# Designing a nanobody against an MmpS family protein

The target is an MmpS family membrane protein from Micromonosporaceae, or possibly one domain of it.

Target sequence: MKRVMATVLIGATVLLSGACGSGDGGKHGEITYEVSGESGATADVTRVLPPEEGGNSSVTFAAQKLPLSQNARISKGTFEVRATASKGAATCRIVVDGKEADKRTGAPGKEVTCKATVAES

Its site combines strand residues (R47, S58 to F61, L68 to N71) with loop residues, including L49, P50, E53, S57 and A62. The binder is a 126-residue nanobody, numbered sequentially rather than by an antibody scheme.

Starting binder: QVQLVESGGGPVEAGGSLRLSCAASGRTFSIILMAWFRQAPGKEREFLSVLSRSGGFSSIADSVKGRFTMSRDPAKITVYLQMNGLKPEDTAVYYCAALTPGGETFIIGQGGFDDWGQGTQVTVSS

This is the structural model for those sequences.
């Protein structure tokens, strides 16, 4: 079965024929949120809770050192990360099952938002 | 209204492993997030990991990514912190925390949790 391994050409561990082993954000069943910015910047990073966890709520990780990487298990729904850098522009990126689903760079000092939707098949 | 009890701490050699447990009791049905923090002597409390009730929302701090893993027992309101490759700088009191619904944005990394355990000491010898 072909998974989202294409964009995550993990070194030696990807070489596992028929078994997925990777060391680079391309893990099966995972969503990775990335936030980056200029050297020395921090960011407030907000993620939305899944519907089953009280879906109108969001969680802000305040003053996070950049670059930041956070992982979550895949589930159906819309996944969203927002970031505002302490200085300069922030770039967000969402990787779903090893494939980039969204990447955006905001204007300096402005909140940037990345979103991805995972549909049931 | 939620009581949290950590266990599993203790002395360990550098390079070793420990598994911390946190058992919740009381009004546990209202808990939406559980998290691990640590506080080394003279330092501020440091966020380590958070996990939602279903496991669908999670995060782990970059400082311990690849070495620490948070998990939960699906049959109980118990969370775990598996700590591998321990280093002397991991010496700290480790705290479990729980967050109940507020309907608004919650702030993690600055002590925004409602309920805390008493802590369990982890001491890593070189």
């Amino acid at each position: 079965m072909k998974r989202v391994m294409a964009t995550v050409l993990i070194g030696a561990t990807v070489l596992l024929s028929g078994a997925c082993g990777s060391g680079d954000g391309g893990k099966h069943g995972e969503i990775t949120y990335e936030v980056s910015g200029e050297s020395g910047a921090t960011a407030d990073v907000t993620r939305v809770l899944p519907p089953e966890e009280g879906g109108n709520s969001s969680v802000t990780f305040a003053a996070q050192k950049l670059p930041l990487s956070q992982n979550a298990r895949i589930s159906k729904g819309t996944f969203e990360v927002r970031a505002t850098a302490s200085k300069g522009a922030a770039t967000c990126r969402i990787v779903v099952d090893g494939k980039e689903a969204d990447k955006r760079t905001g204007a300096p000092g402005k909140e940037v938002t990345c979103k991805a939707t995972v549909a049931e098949s | 209204q939620v009581q949290l009890v950590e266990s599993g701490g203790g002395p360990v050699e550098a390079g070793g492993s420990l598994r911390l447990s946190c058992a919740a009791s009381g009004r546990t049905f209202s808990i939406i997030l559980m998290a691990w923090f640590r506080q080394a002597p003279g330092k501020e409390r440091e966020f380590l990991s958070v996990l939602s009730r279903s496991g669908g929302f999670s995060s782990i701090a970059d400082s311990v990514k690849g070495r620490f893993t948070m998990s939960r027992d699906p049959a109980k309101i118990t969370v775990y912190l598996q700590m591998n490759g321990l280093k002397p700088e991991d010496t700290a009191v480790y705290y479990c925390a729980a967050l109940t619904p507020g309907g608004e944005t919650f702030i993690i990394g600055q002590g925004g949790f409602d309920d805390w355990g008493q802590g369990t000491q982890v001491t890593v010898s070189s």

Initially, the binder's CDR2 loop meets target R47, L49, E53 and F61, while CDR3 pairs backbone to backbone with target S58, T60 and A62. Each round mutates the incumbent, the best design so far. All structures and outcomes here are computed predictions, untested by experiment.

## Round 1

What does G55→S / F57→L do in CDR2?

Result: Computed binding goes down, and no reliable pose emerges. Binder G55 only grazes the target, but F57 lies against target R47, L49, P50, V59 and F61. Leucine may be too small for that broad patch, though either mutation could be responsible.

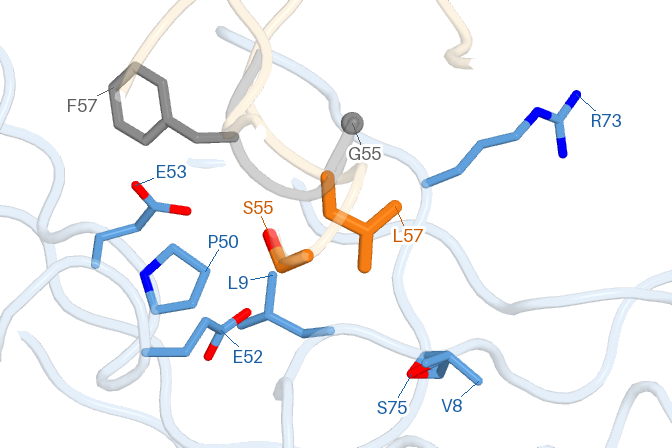
G55→S / F57→L near target P50, E52 and E53, with old side chains gray, new ones orange and target residues blue. In every panel, a dashed line is a polar contact in that particular model; the discussion ignores those that don't recur across predictions.

## Round 2

How does T105→V fare in CDR3?

Result: Predicted binding is about the same, so the incumbent stays. Binder T105 hydrogen-bonds to target S58. In a shifted pose, valine instead touches target V59 and forms backbone bonds with S58 and T60, apparently an even trade.

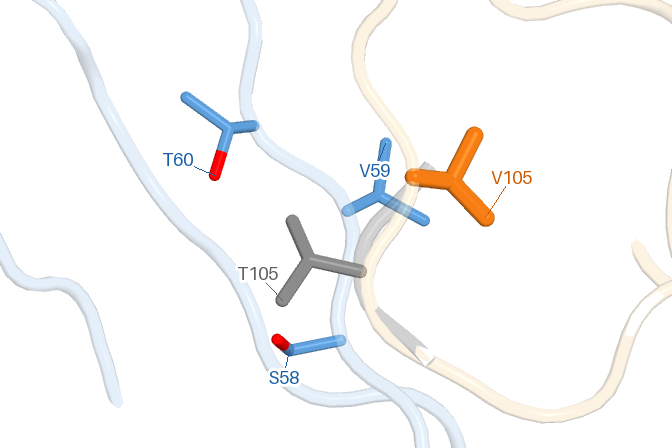
T105→V beside target S58, V59 and T60.

## Round 3

What follows from S52→H in CDR2?

Result: The variant is a poorer predicted binder. Binder S52 sits against target E53 and hydrogen-bonds to it. With histidine the model finds no dependable pose, perhaps because a ring crowds this spot.

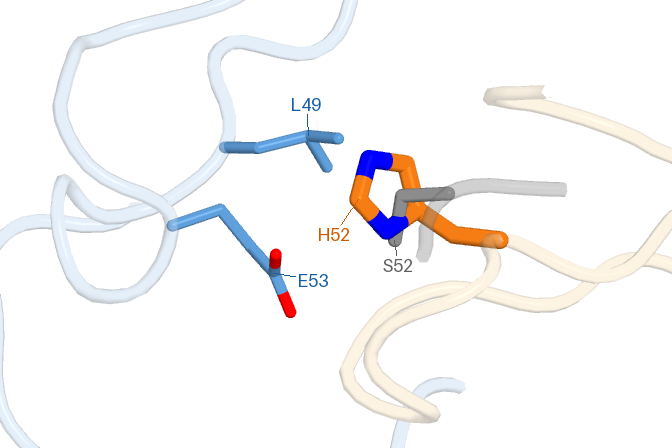
S52→H near target L49 and E53.

## Round 4

What happens with G103→R / F106→Y in CDR3?

Result: The modelled interface improves, and both mutations carry forward. Binder G103 only brushes target S57, whereas R103 makes a backbone hydrogen bond to it. As the pose shifts, binder Y106 keeps the pairing with target S58 and T60 and also rests against L49, S57 and V59. Either addition could help.

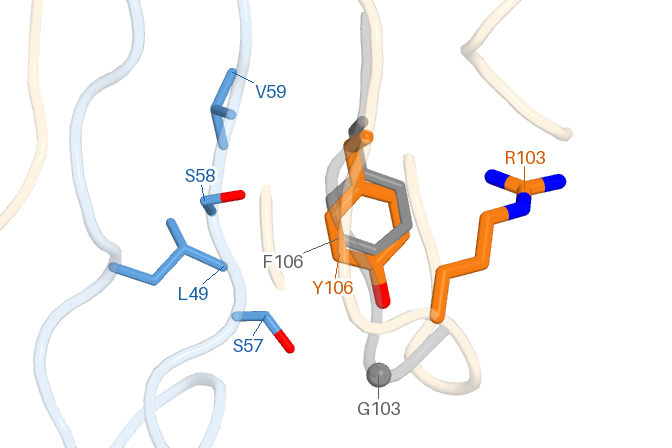
G103→R / F106→Y with target L49, S57, S58 and V59.

## Round 5

How does L33→F / R53→K / Y106→H, spanning all three CDRs, compare?

Result: Computed binding drops sharply, with no credible pose. Binder L33 and R53 have only marginal contacts, while Y106 covers target L49 and V59. The more polar histidine may suit those greasy residues less well, but it is not tested alone.

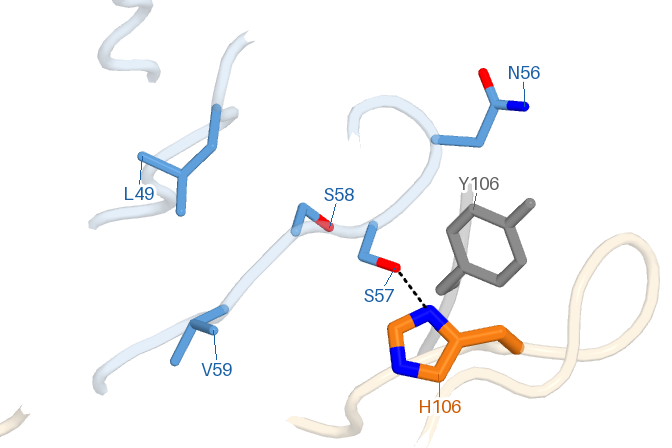
Y106→H near target L49, S57 and V59.

## Round 6

What is the effect of S52→M / I108→V?

Result: The pair is predicted to impair binding greatly, and the pose is uncertain. Methionine lacks the hydroxyl that binder S52 offers target E53, and valine shortens the CDR3 side chain lying against target V59 and F61. Both losses may matter.

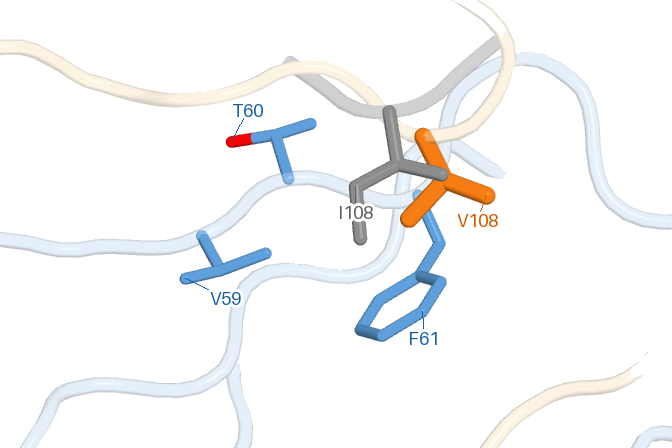
I108→V beside target V59, T60 and F61.

## Round 7

What does P101→R / E104→A do in CDR3?

Result: Computed binding goes up, giving a new incumbent. Binder position 101 has no steady target contact before or after, and A104 keeps glutamate's backbone bond to target S58. The contacts do not explain the gain; loop flexibility or the more positive charge might.

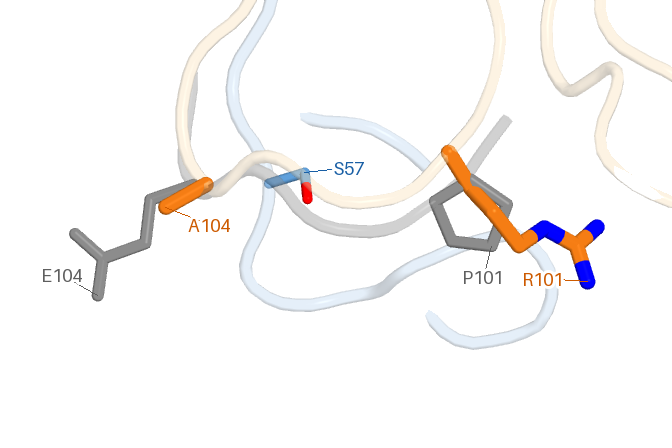
P101→R / E104→A with target S57.

## Round 8

How does I108→D fare?

Result: The modelled interface deteriorates. Binder I108 lies against target V59 and F61 and pairs with the backbone of T60 and A62. Aspartate holds none of these contacts, and the pose moves. A charge probably suits this hydrophobic patch poorly.

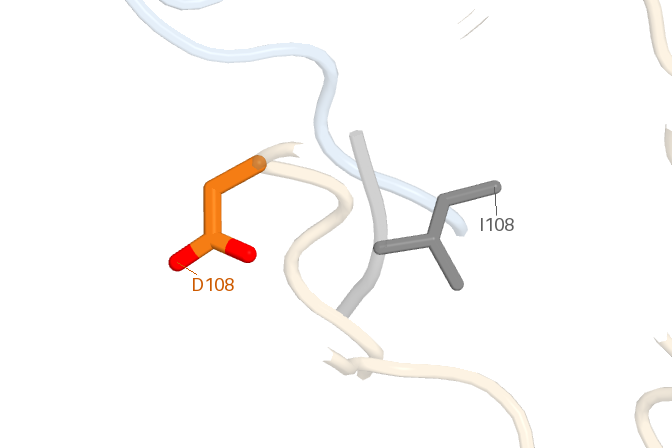
I108→D, with the old binder laid onto the new pose and no target residue close enough to draw.

## Round 9

What comes of F57→R / Y106→H / I108→L?

Result: This is a far poorer predicted binder, without a trustworthy pose. All three original binder side chains touch target V59, and F57 and I108 also meet F61. Changing their shape and polarity together plausibly disrupts that cluster.

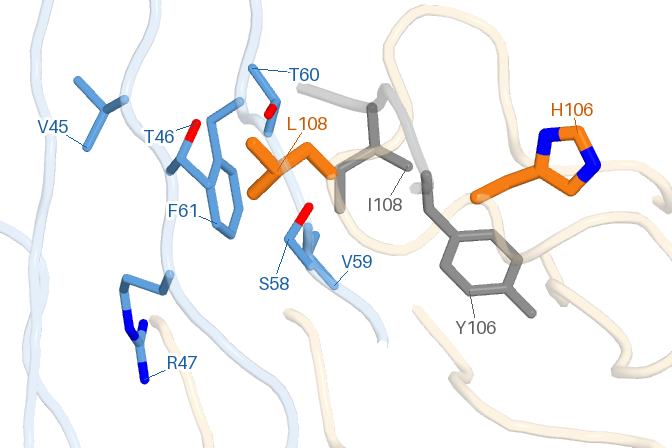
Y106→H / I108→L laid onto the earlier design's pose, near target R47, V59, T60 and F61.

## Round 10

What happens with A104→F / I108→P?

Result: Predicted binding goes down. In a shifted pose, binder F104 reaches target V59 and pairs with S58 and T60, but P108 merely skims the surface, losing isoleucine's contacts with V59, T60 and F61. Proline has no backbone NH to donate, which may disturb the strand pairing.

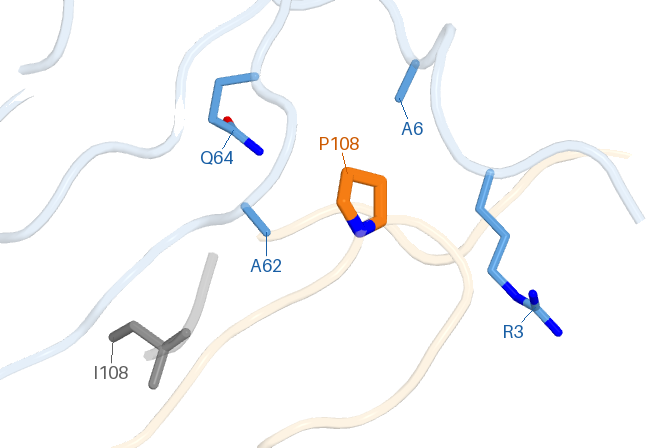
I108→P near target A62 and Q64, with the old binder laid onto the new pose.

## Round 11

What does S52→R do on its own?

Result: The modelled interface deteriorates markedly. Arginine gains a salt bridge to target E52 and a hydrogen bond to the backbone of P50. However, binder positions 52 and 54 both lose their bonds to target E53, which appear to be worth more.

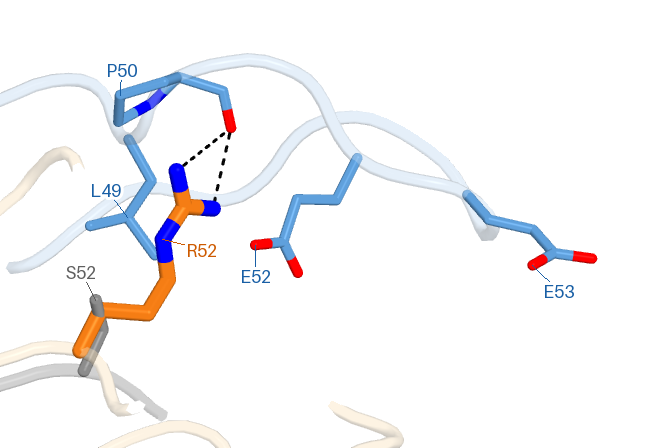
S52→R among target L49, P50, E52 and E53.

## Round 12

How does G109→N fare in CDR3?

Result: It is predicted to improve binding and joins the incumbent. Glycine grazes target F61, A62 and Q64, while asparagine has no steady contact, so the effect is probably indirect. Binder Y106 regains contact with target L49, framework K65 switches from target N71 to the backbone of S69, and binder I108 loses its bond to target A62.

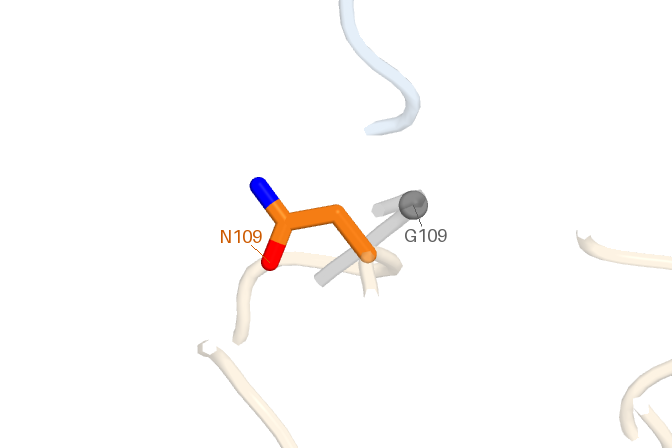
G109→N, with the old binder laid onto the new pose and no target residue within drawing range.

## Round 13

What follows from R103→H / Y106→Q?

Result: Computed binding falls. The pose shifts, and binder H103 lacks arginine's bond to target S57. Binder Q106 still pairs with target T60 but gives up S58 and the packing against L49, S57 and V59. This stretch of CDR3 seems to loosen.

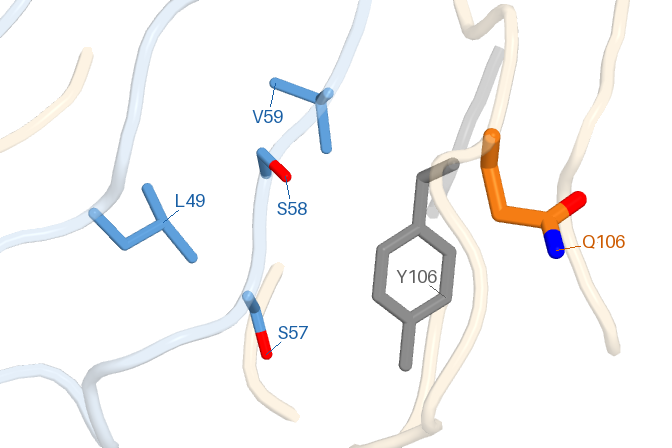
Y106→Q near target L49, S57, S58 and V59.

## Round 14

How does S52→N / S58→W / Y106→H compare?

Result: Predicted binding is much weaker. Binder N52 touches target E53 without serine's hydrogen bond. Binder W58 leans on target E30, N71 and A72 but drops the bond to N71, and binder H106 keeps only its pairing with target T60. Tryptophan's extra surface apparently cannot offset these losses.

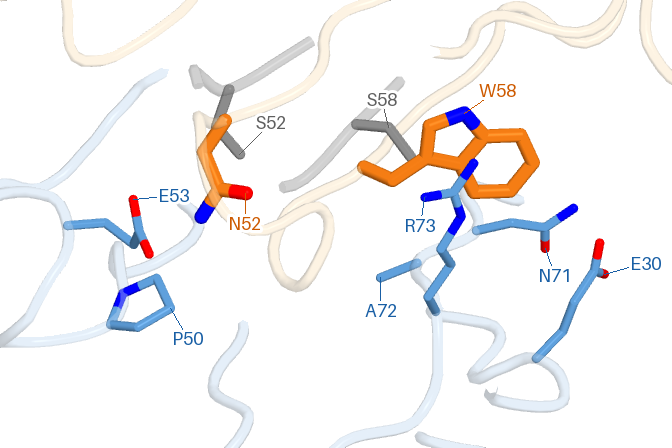
S52→N / S58→W with target E30, E53, N71 and A72.

## Round 15

What is the effect of I32→T / Y106→D?

Result: The variant is a much poorer predicted binder. In CDR1, I32 rests against target L49 and E53, which threonine scarcely reaches. Binder D106 loses tyrosine's packing and strand pairing, and binder A104 and T105 release target S58. Smaller, polar side chains seem ill suited to covering target L49.

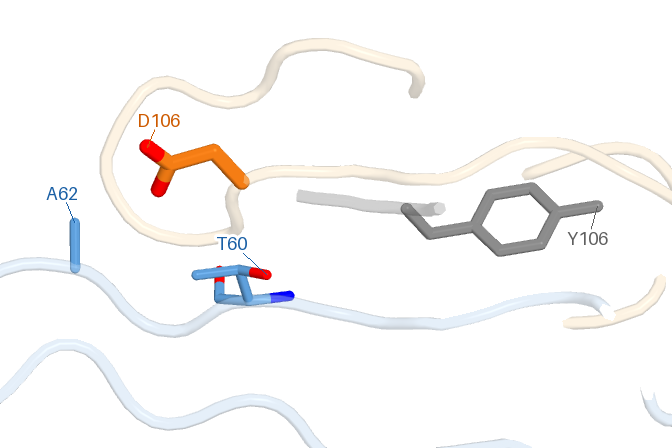
Y106→D near target T60 and A62, with the old binder laid onto the new pose.

## Round 16

What does R103→A do alone?

Result: Computed binding goes down steeply. The backbone bond to target S57 disappears, and binder Y106 leaves target L49. Alanine could make the same backbone bond, so arginine's side chain may help position the loop.

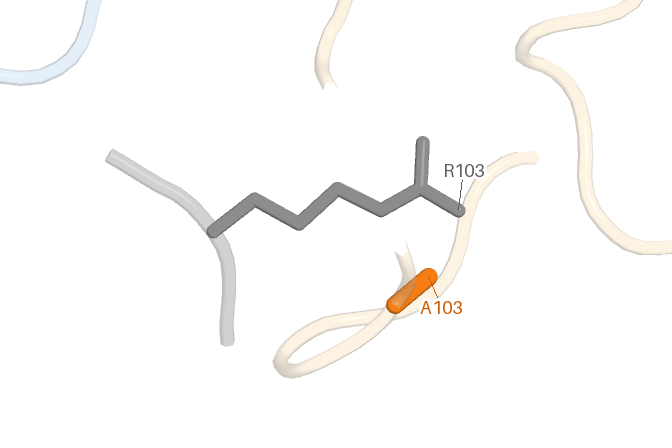
R103→A, with the old binder laid onto the new pose and no target residue near enough to show.

## Round 17

What happens with I32→F / S58→G / Q110→E?

Result: The modelled interface improves, and all three mutations are kept. Binder F32 stays against target L49 but leaves E53, which binder F57 now touches in a shifted pose. Binder G58 retains the backbone bond to target R47 without serine's bond to N71. Binder position 110 has no steady contact either way. No single mutation can be credited.

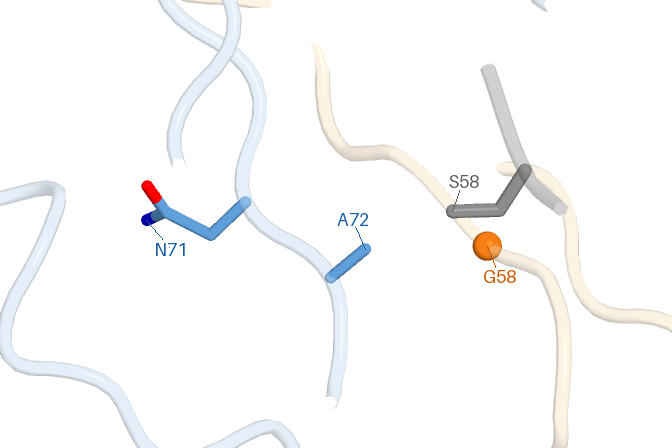
S58→G beside target N71 and A72.

## The best design

The round 17 design is the best overall, a far better predicted binder than the start, with a confidently modelled interface. It carries I32→F / S58→G / P101→R / G103→R / E104→A / F106→Y / G109→N / Q110→E.

Final binder: QVQLVESGGGPVEAGGSLRLSCAASGRTFSIFLMAWFRQAPGKEREFLSVLSRSGGFGSIADSVKGRFTMSRDPAKITVYLQMNGLKPEDTAVYYCAALTRGRATYIINEGGFDDWGQGTQVTVSS

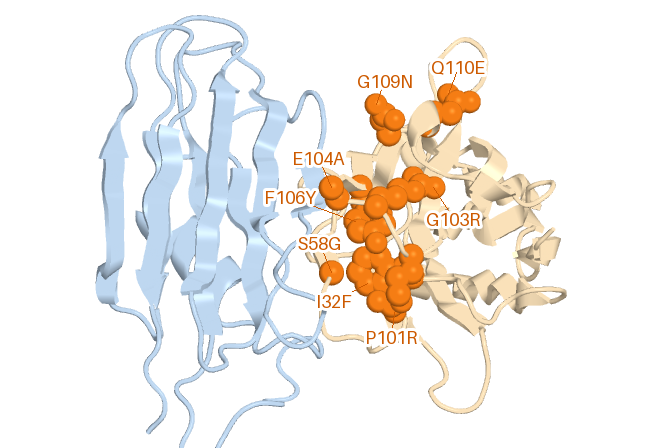
The final complex, with the target pale blue, the binder pale orange and side chains that differ from the start as orange spheres.

## What does this target want from a binder?

The predictions favor a CDR3 that runs along the target's strand, with binder A104, Y106 and I108 pairing with the backbone of target S58 and T60. Arginine is preferred at binder 103, beside target S57, while 105 accepts threonine or valine.

They also favor hydrophobic cover for target L49, V59 and F61: aromatic rings at binder 57 and 106, isoleucine at 108, and support from binder F32, F47 and V50. At the polar edge, small binder serines 52 and 54 bond to target E53, and binder position 58 reaches target R47 through its backbone.

The predictions argue against larger residues at binder 52, histidine or alanine at 103, and aspartate at 108. Variants that replace binder F57 or Y106, or put proline at 108, also fare worse, though always alongside other mutations. New contacts, even a salt bridge, seem a poor trade when they displace these anchors.